An antibody Fv against a HicB family antitoxin

The surface covered by this antibody Fv comprised a small beta sheet, its adjoining loops and one face of a helix, with acidic side chains bordering more hydrophobic ground. It belonged to the HicB family antitoxin of a type II toxin-antitoxin system from Gammaproteobacteria.

Target: MQPYLIEMLWSAEDNAYLCIAPDLPGCSAVGDTPVEAVREMQDAMTAWLEACVAMGREQPQPIAQFRRVA

Starting design: VH: QVQLVQSGAEVRKPGASVTVSCKTSGYGFRSNAYVWVRQAPGQGLEWMGVIKRKAGNQYFAQKFKGRVTLTRDTSTSTVFMELSSLRSDDTAIYYCARREWERVGGYVTKVILFWGQGTLVTVSS VL: DIVMTQSPLSLPVTPGEAASISCRSSQSLLDSDGYNLLDWYLQKPGQSPQLLIYLASNRFTGVPHRFSGSGSGTEFTLKISRVEAEDVGVYYCMQHLSGYTFGQGTKVEIK

Folding the sequences together gives this model.
């Protein structure tokens, strides 16, 4: 798996931690703890990328949306 | 991609109940909320309710409170919508759809992104 | 309780013409962060709805650039710069500030 950016935030609506991957549209996961959310996100990303291959789609490149020099 | 596959068409008499199933294939079943929307013949889209990840995190359009039951089964990656006390004006195509998170700058919103193929429910005497 | 009103309800177009669809809400759709919780969907004949525009103006991935959304508060517009045959169908605005409410739909068809 390529090194995709994962963003985590608290979702008040879902009362849970939310993970999203900006380079993988529609790929997200939640968990009651940060560790659980990351575990769910790893599974979601794997399944997302497998579905990409099964559909014959090119996997997205991980574009570092925020260069972190500054 | 995520696919939502719904159960087949149903015919019921007034006063009966119907259950429509919606099986997810692909990724992310456990984490996502599911939305139910219906469309009567020749009419527009009408939201019915949402079922979220955890039990007790459900909400419904006022019109359907008391008649709609939403459940989910993680072991089969399936959500269910039961509509009770059917009337002839409940004849419609019933859609399940999956809600996704989308990021815009520093903001996260929720969109209804993946839709099932629809299930025709006909209520007639 | 939010009422969504679309106009026109029927929009016959010649291919290559521009099209404009209005959507009005009974109350402001701005959330506390200044985003308009208004999305646009297209339902092509015989198909399930598909997302076009979210948060008033953001095109979803893969949506052609001829589609654009604008507006804020209570008034919103979807524009199609050059209508193609594949754009035929019913267009819905939908608010998601409080529950979900679709507009009545605007049927776009080739004349």
């Amino acid at each position: 798996m390529q090194p995709y950016l994962i963003e985590m935030l608290w979702s008040a609506e879902d009362n849970a931690y939310l993970c999203i991957a900006p380079d993988l549209p529609g790929c997200s996961a939640v968990g009651d703890t940060p560790v659980e959310a990351v575990r769910e996100m790893q599974d979601a990303m794997t399944a997302w990328l497998e579905a990409c291959v099964a559909m014959g789609r090119e996997q997205p490149q991980p574009i570092a949306q925020f260069r972190r020099v500054a | 991609q995520v696919q939502l596959v719904q159960s087949g068409a149903e015919v019921r008499k007034p006063g009966a109940s119907v259950t429509v199933s919606c099986k997810t294939s692909g990724y992310g079943f456990r984490s996502n909320a599911y939305v139910w929307v219906r469309q009567a013949p020749g009419q527009g889209l009408e939201w019915m309710g949402v079922i979220k990840r955890k039990a007790g995190n459900q909400y419904f359009a006022q019109k359907f409170k008391g008649r709609v039951t939403l459940t989910r089964d993680t072991s089969t990656s399936t959500v269910f919508m039961e509509l009770s006390s059917l009337r002839s004006d409940d004849t419609a195509i019933y859609y399940c759809a999956r809600r996704e998170w989308e990021r815009v700058g520093g903001y996260v919103t929720k969109v209804i992104l993946f839709w099932g193929q629809g299930t025709l429910v006909t209520v007639s005497s | 309780d939010i009422v969504m009103t679309q106009s026109p309800l029927s929009l016959p177009v010649t291919p290559g013409e521009a099209a404009s669809i209005s959507c009005r809400s009974s109350q402001s759709l701005l959330d506390s962060d200044g985003y308009n919780l208004l999305d646009w969907y297209l339902q092509k004949p015989g198909q399930s709805p598909q997302l076009l525009i979210y948060l008033a103006s953001n095109r979803f991935t893969g949506v052609p650039h001829r589609f654009s959304g604008s507006g804020s508060g209570t008034e919103f517009t979807l524009k199609i710069s050059r209508v193609e045959a594949e754009d035929v169908g019913v267009y819905y605005c939908m608010q998601h500030l409080s529950g979900y409410t679709f507009g009545q739909g605007t049927k776009v068809e080739i004349k």

All structures and effects here came from scoring predicted interfaces, and none was confirmed by experiment. Numbering runs sequentially along each chain and follows no antibody scheme.

At the start, heavy R30, K52, R53, K54, R99, R103 and K110 formed salt bridges with the target's acidic residues. Heavy W101 lay across target L18, S28 and V30 on the sheet, and heavy Y27 reached target G26, A47 and W48. Each mutant was made from, and compared with, the best design up to that point, called the template.

The first mutant combined heavy R103E and K110P, and it ranked level with the starting design, which remained the template. The arginine's salt bridge to target E7 gave way to two neighbouring negative charges, although contact with target I20 survived. Proline lost the lysine's bridges to target E13 and D14. These CDR-H3 charge pairs seemed dispensable, perhaps because exposed salt bridges gain little over contact with water.

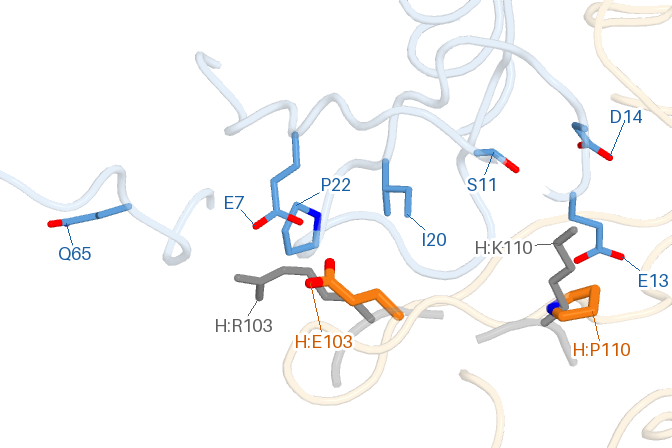
Heavy R103E and K110P near target E7, E13, D14 and I20, with old side chains gray, new ones orange and target residues blue. The close-ups each come from a single predicted structure, whose polar contacts are dashed; some don't hold up in repeat predictions, and the text doesn't count them.

Heavy E102T, also in CDR-H3, was predicted to improve binding. The glutamate had only grazed target G26, whereas threonine hydrogen-bonded to that residue's backbone and rested against target P25. A short hydroxyl side chain plausibly suited a loop where glycine leaves the main chain accessible. The pose also shifted, bringing light T61 to target W48 and R57 while heavy Y27 left target G26 and W48, so the gain may not have been purely local. This mutant became the template.

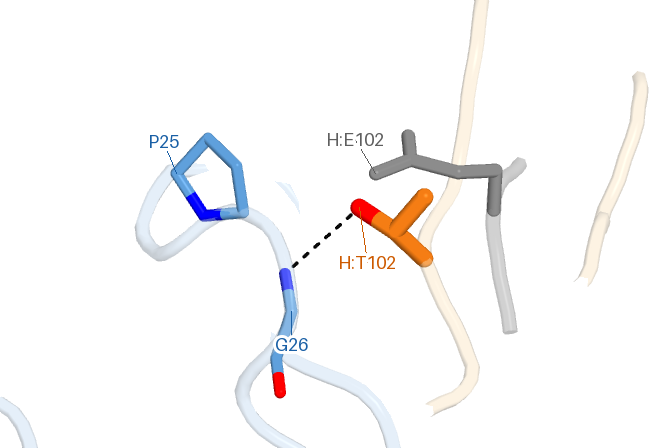
Heavy E102T beside target P25 and G26.

Pairing heavy N32D with L113M left predicted binding essentially unchanged. The CDR-H1 aspartate met target V30, where asparagine had only brushed target S28, and the CDR-H3 methionine added target W48 to leucine's contact with target G26. New salt bridges appeared from heavy K52 to target D14 and from heavy R53 to target E36. The extra contacts brought no net advantage, and neither swap was kept.

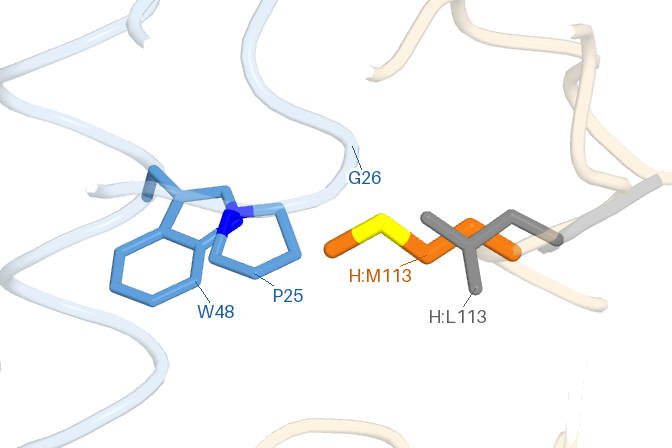
Heavy L113M with target P25, G26 and W48.

Heavy L113I ranked alongside the template and was set aside. Isoleucine sat against target G26 just as leucine had, suggesting that either branching pattern could fill this space.

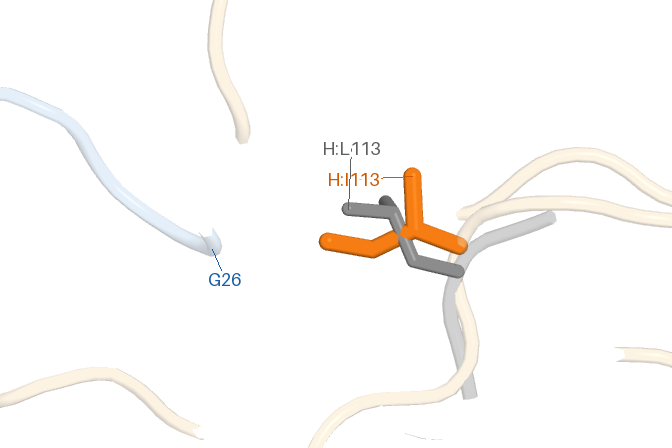
Heavy L113I next to target G26.

Heavy N57R together with light F60G was inferior by the score. The CDR-H2 asparagine had had no consistent partner on the target, while the CDR-L2 phenylalanine had rested on target P25. The mutant could not be placed reliably, so its contacts were unknown. Removing an aromatic ring from a proline was a plausible cost, but the two swaps could not be separated.

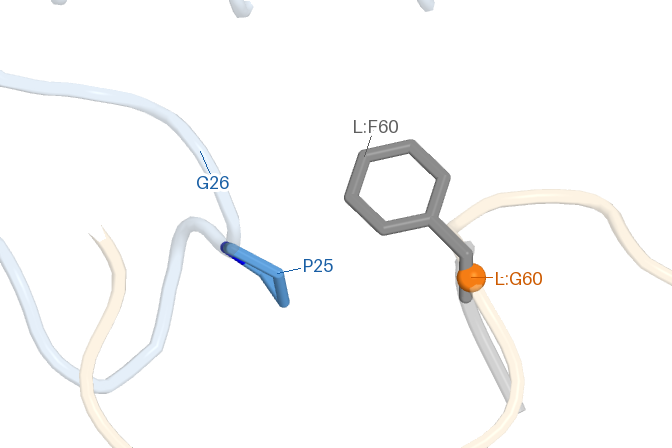
Light F60G near target P25 and G26, with the mutant laid onto the earlier design's pose.

With heavy Y27N in CDR-H1, the ranking hardly moved and the template stood. Tyrosine had lain along the target helix at D43, A44 and A47, and the much smaller asparagine still reached D43 and A47. The ring apparently added little in this pose.

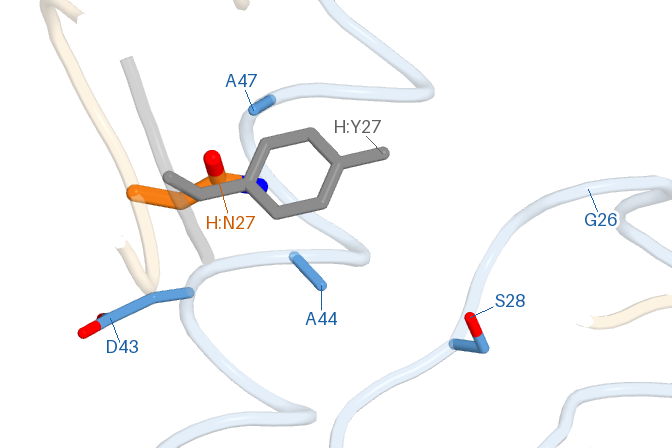
Heavy Y27N near target D43, A44 and A47.

The CDR-H3 swap heavy E100M was predicted to boost binding. Glutamate had touched target G26 and hydrogen-bonded to target S28, and methionine kept only the G26 contact. The contacts alone therefore did not explain the gain. Possibly a neutral, flexible side chain was easier to bury than a carboxylate, particularly against an acidic target. The template now carried both heavy E102T and E100M.

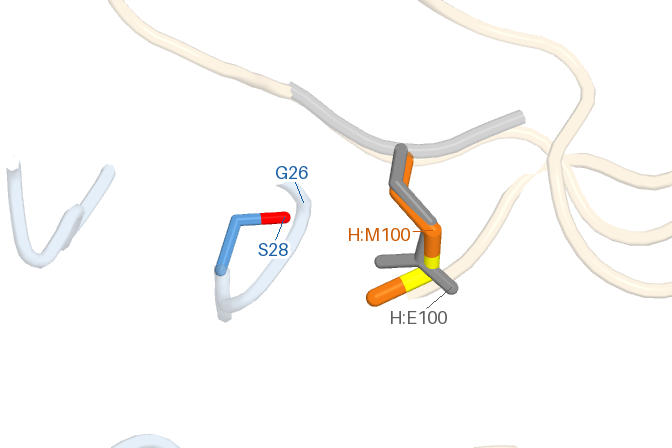
Heavy E100M beside target G26 and S28.

Light F60L ranked worse. Where phenylalanine had sat against target P25, leucine only skimmed target P25 and R57. Flat aromatic rings stack well on proline, and a smaller aliphatic group evidently could not stand in for one here. This also made the loss of the ring a more credible contributor to the earlier result with light F60G.

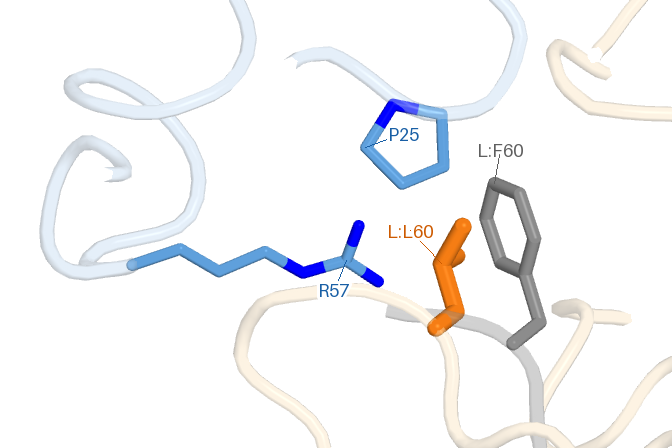
Light F60L with target P25 and R57.

Predicted binding was diminished by heavy T102F. The ring made contact with target P25 and G26 but could not replace threonine's hydrogen bond to the G26 backbone. Nearby, heavy W101 traded target E13 and S28 for I20, and heavy L113 lost target G26. The bulk probably disturbed the seating of CDR-H3, in addition to the loss of the hydroxyl.

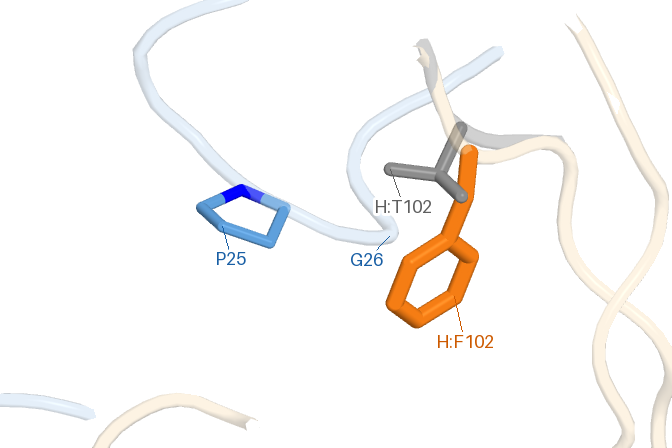
Heavy T102F at target P25 and G26.

A mutant carrying heavy T102I and L113Y was far inferior by the score. Threonine and leucine had both engaged target G26, and neither replacement held a lasting contact with the target. Heavy W101 also lost target E13 and S28, and heavy Y27 lost target D43. The hold on the glycine loop appeared to have loosened, though this pair alone could not show which swap mattered more.

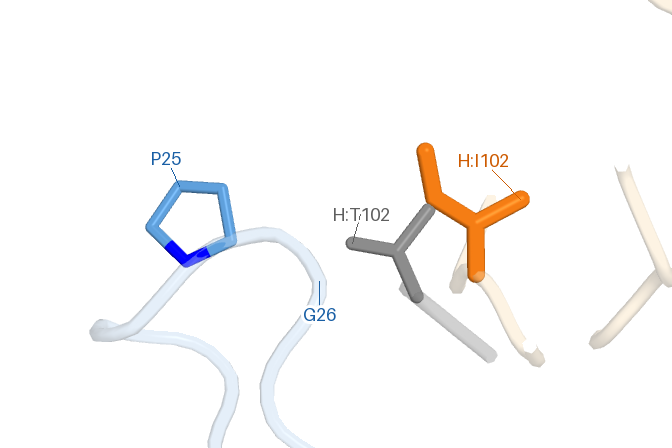
Heavy T102I near target P25 and G26, in the mutant that also carried heavy L113Y.

On its own, heavy L113Y was predicted to impair binding, though less than the pair had. Leucine's contact with target G26 was replaced by a glancing one with target R57. Since isoleucine had been tolerated here, as had methionine in a double mutant, the rigid ring was probably too large or the wrong shape for the spot.

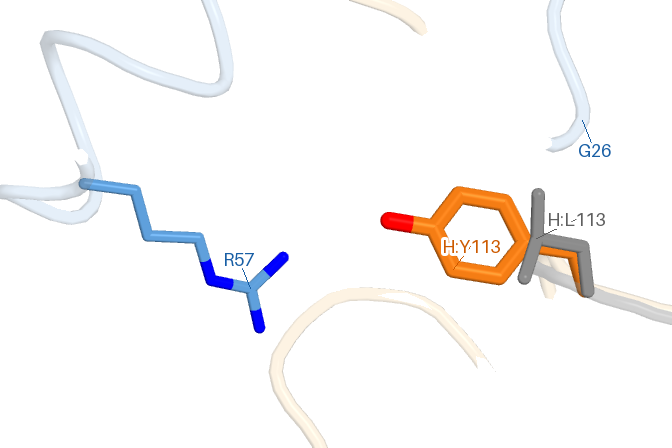
Heavy L113Y with target G26 and R57.

Combining heavy Y27R with R103G made no appreciable difference to the score, and the template was retained. The new arginine kept target D43 and A47, losing A44, without forming a salt bridge. Glycine gave up the bridge to target E7 and the contact with P22, and scarcely reached I20, while heavy V108 picked up target L9. Both positions again looked permissive, although the effects could have offset each other.

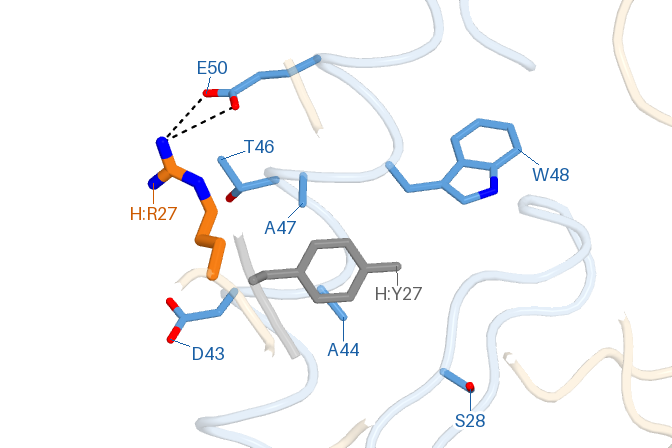
Heavy Y27R along target D43, A44 and A47.

Heavy K52R in CDR-H2 was neutral by the score and was not carried forward. Arginine reproduced both lysine's close contact and its salt bridge with target E13, so either cation seemed to serve.

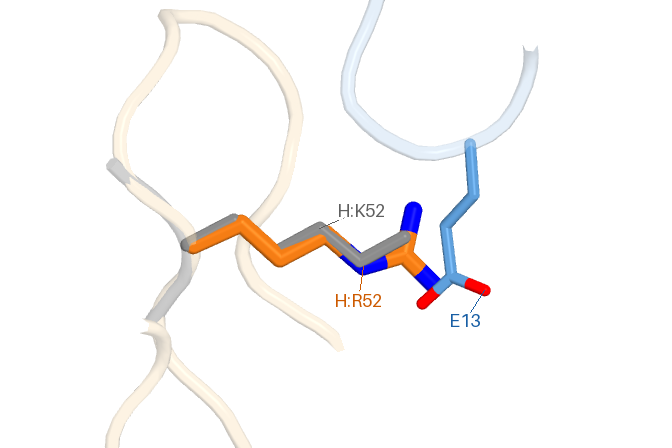
Heavy K52R facing target E13.

As a single swap, heavy T102I ranked far worse. Isoleucine touched target P25 but lost the hydrogen bond to the target G26 backbone. Both residues branch at the beta carbon, so the comparison pointed to threonine's hydroxyl, perhaps along with its smaller size. This swap was enough to account for a large drop like that seen when it was paired with heavy L113Y.

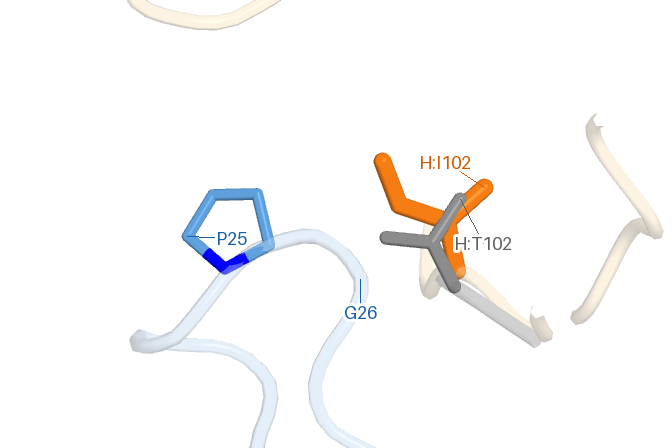
Heavy T102I alone, beside target P25 and G26.

Light F60H with light T61K was predicted to impair binding severely. In the template, phenylalanine covered target P25 and the threonine's backbone hydrogen-bonded to target R57. No dependable placement emerged for the mutant. Histidine is a smaller, more polar ring, and lysine could have brought a positive charge near target R57, but both explanations remained conjecture.

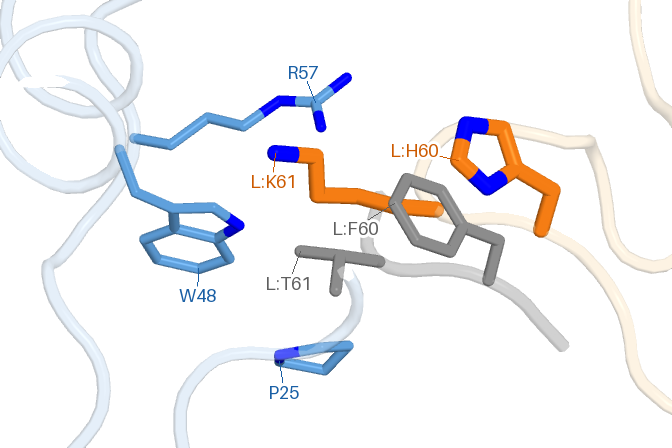
Light F60H and T61K near target P25, W48 and R57.

Heavy Y34M with heavy W101Y was far superior by the score and became the template. Position 34 had no regular contact with the target as either residue. Tyrosine at 101 preserved tryptophan's hydrogen bond to target D14, its backbone hydrogen bond to target S28 and its contacts with target L18 and S28, losing only the contact with target E13. The gains lay in CDR-H1, where heavy G28 formed a main-chain hydrogen bond with target A44 and heavy F29 settled on target A44 and A47. Heavy Y27 left those two residues, and heavy S31 left target A29. Smaller side chains may have let the loops seat better, but neither swap was tested alone.

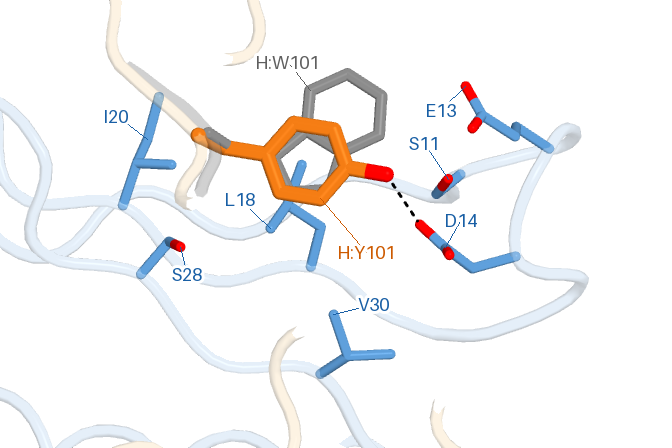
Heavy W101Y among target E13, D14, L18 and S28.

That mutant was the best design overall. It carried heavy Y34M, E100M, W101Y and E102T with an unchanged light chain, ranked far better than the starting design, and had a confidently predicted interface.

Final design: VH: QVQLVQSGAEVRKPGASVTVSCKTSGYGFRSNAMVWVRQAPGQGLEWMGVIKRKAGNQYFAQKFKGRVTLTRDTSTSTVFMELSSLRSDDTAIYYCARRMYTRVGGYVTKVILFWGQGTLVTVSS VL: DIVMTQSPLSLPVTPGEAASISCRSSQSLLDSDGYNLLDWYLQKPGQSPQLLIYLASNRFTGVPHRFSGSGSGTEFTLKISRVEAEDVGVYYCMQHLSGYTFGQGTKVEIK

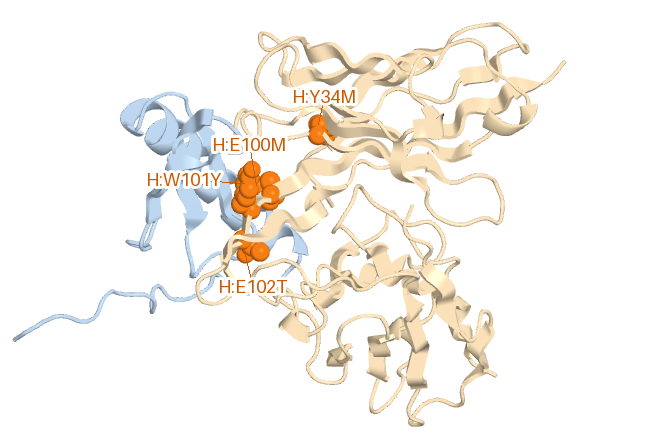
The whole final complex, with the target pale blue, the binder pale orange and side chains that differ from the start shown as orange spheres.

Taken together, the predictions favored a close fit around the target's P25 and G26 loop. They preferred a small hydrogen-bonding threonine at heavy 102, methionine over glutamate at heavy 100, a medium-sized aliphatic residue at heavy 113 and phenylalanine at light 60. On the sheet, the favored design placed tyrosine at heavy 101 against target D14, L18 and S28, in company with methionine at heavy 34. On the helix it laid heavy F29 across target A44, A47 and W48, with heavy F114 and light T61 also meeting W48, though F29 and F114 were never varied.

Basic residues at heavy 30, 52, 53, 54 and 99 complemented target E13, D32, E36 and E40, but only the conservative swap at 52 probed that group. Heavy 27, 103 and 110 appeared more forgiving, the latter two on evidence from double mutants. What the predictions disfavored most clearly was a larger hydrophobic residue in place of the threonine at heavy 102, tyrosine at heavy 113, and loss of the light-chain phenylalanine over target P25.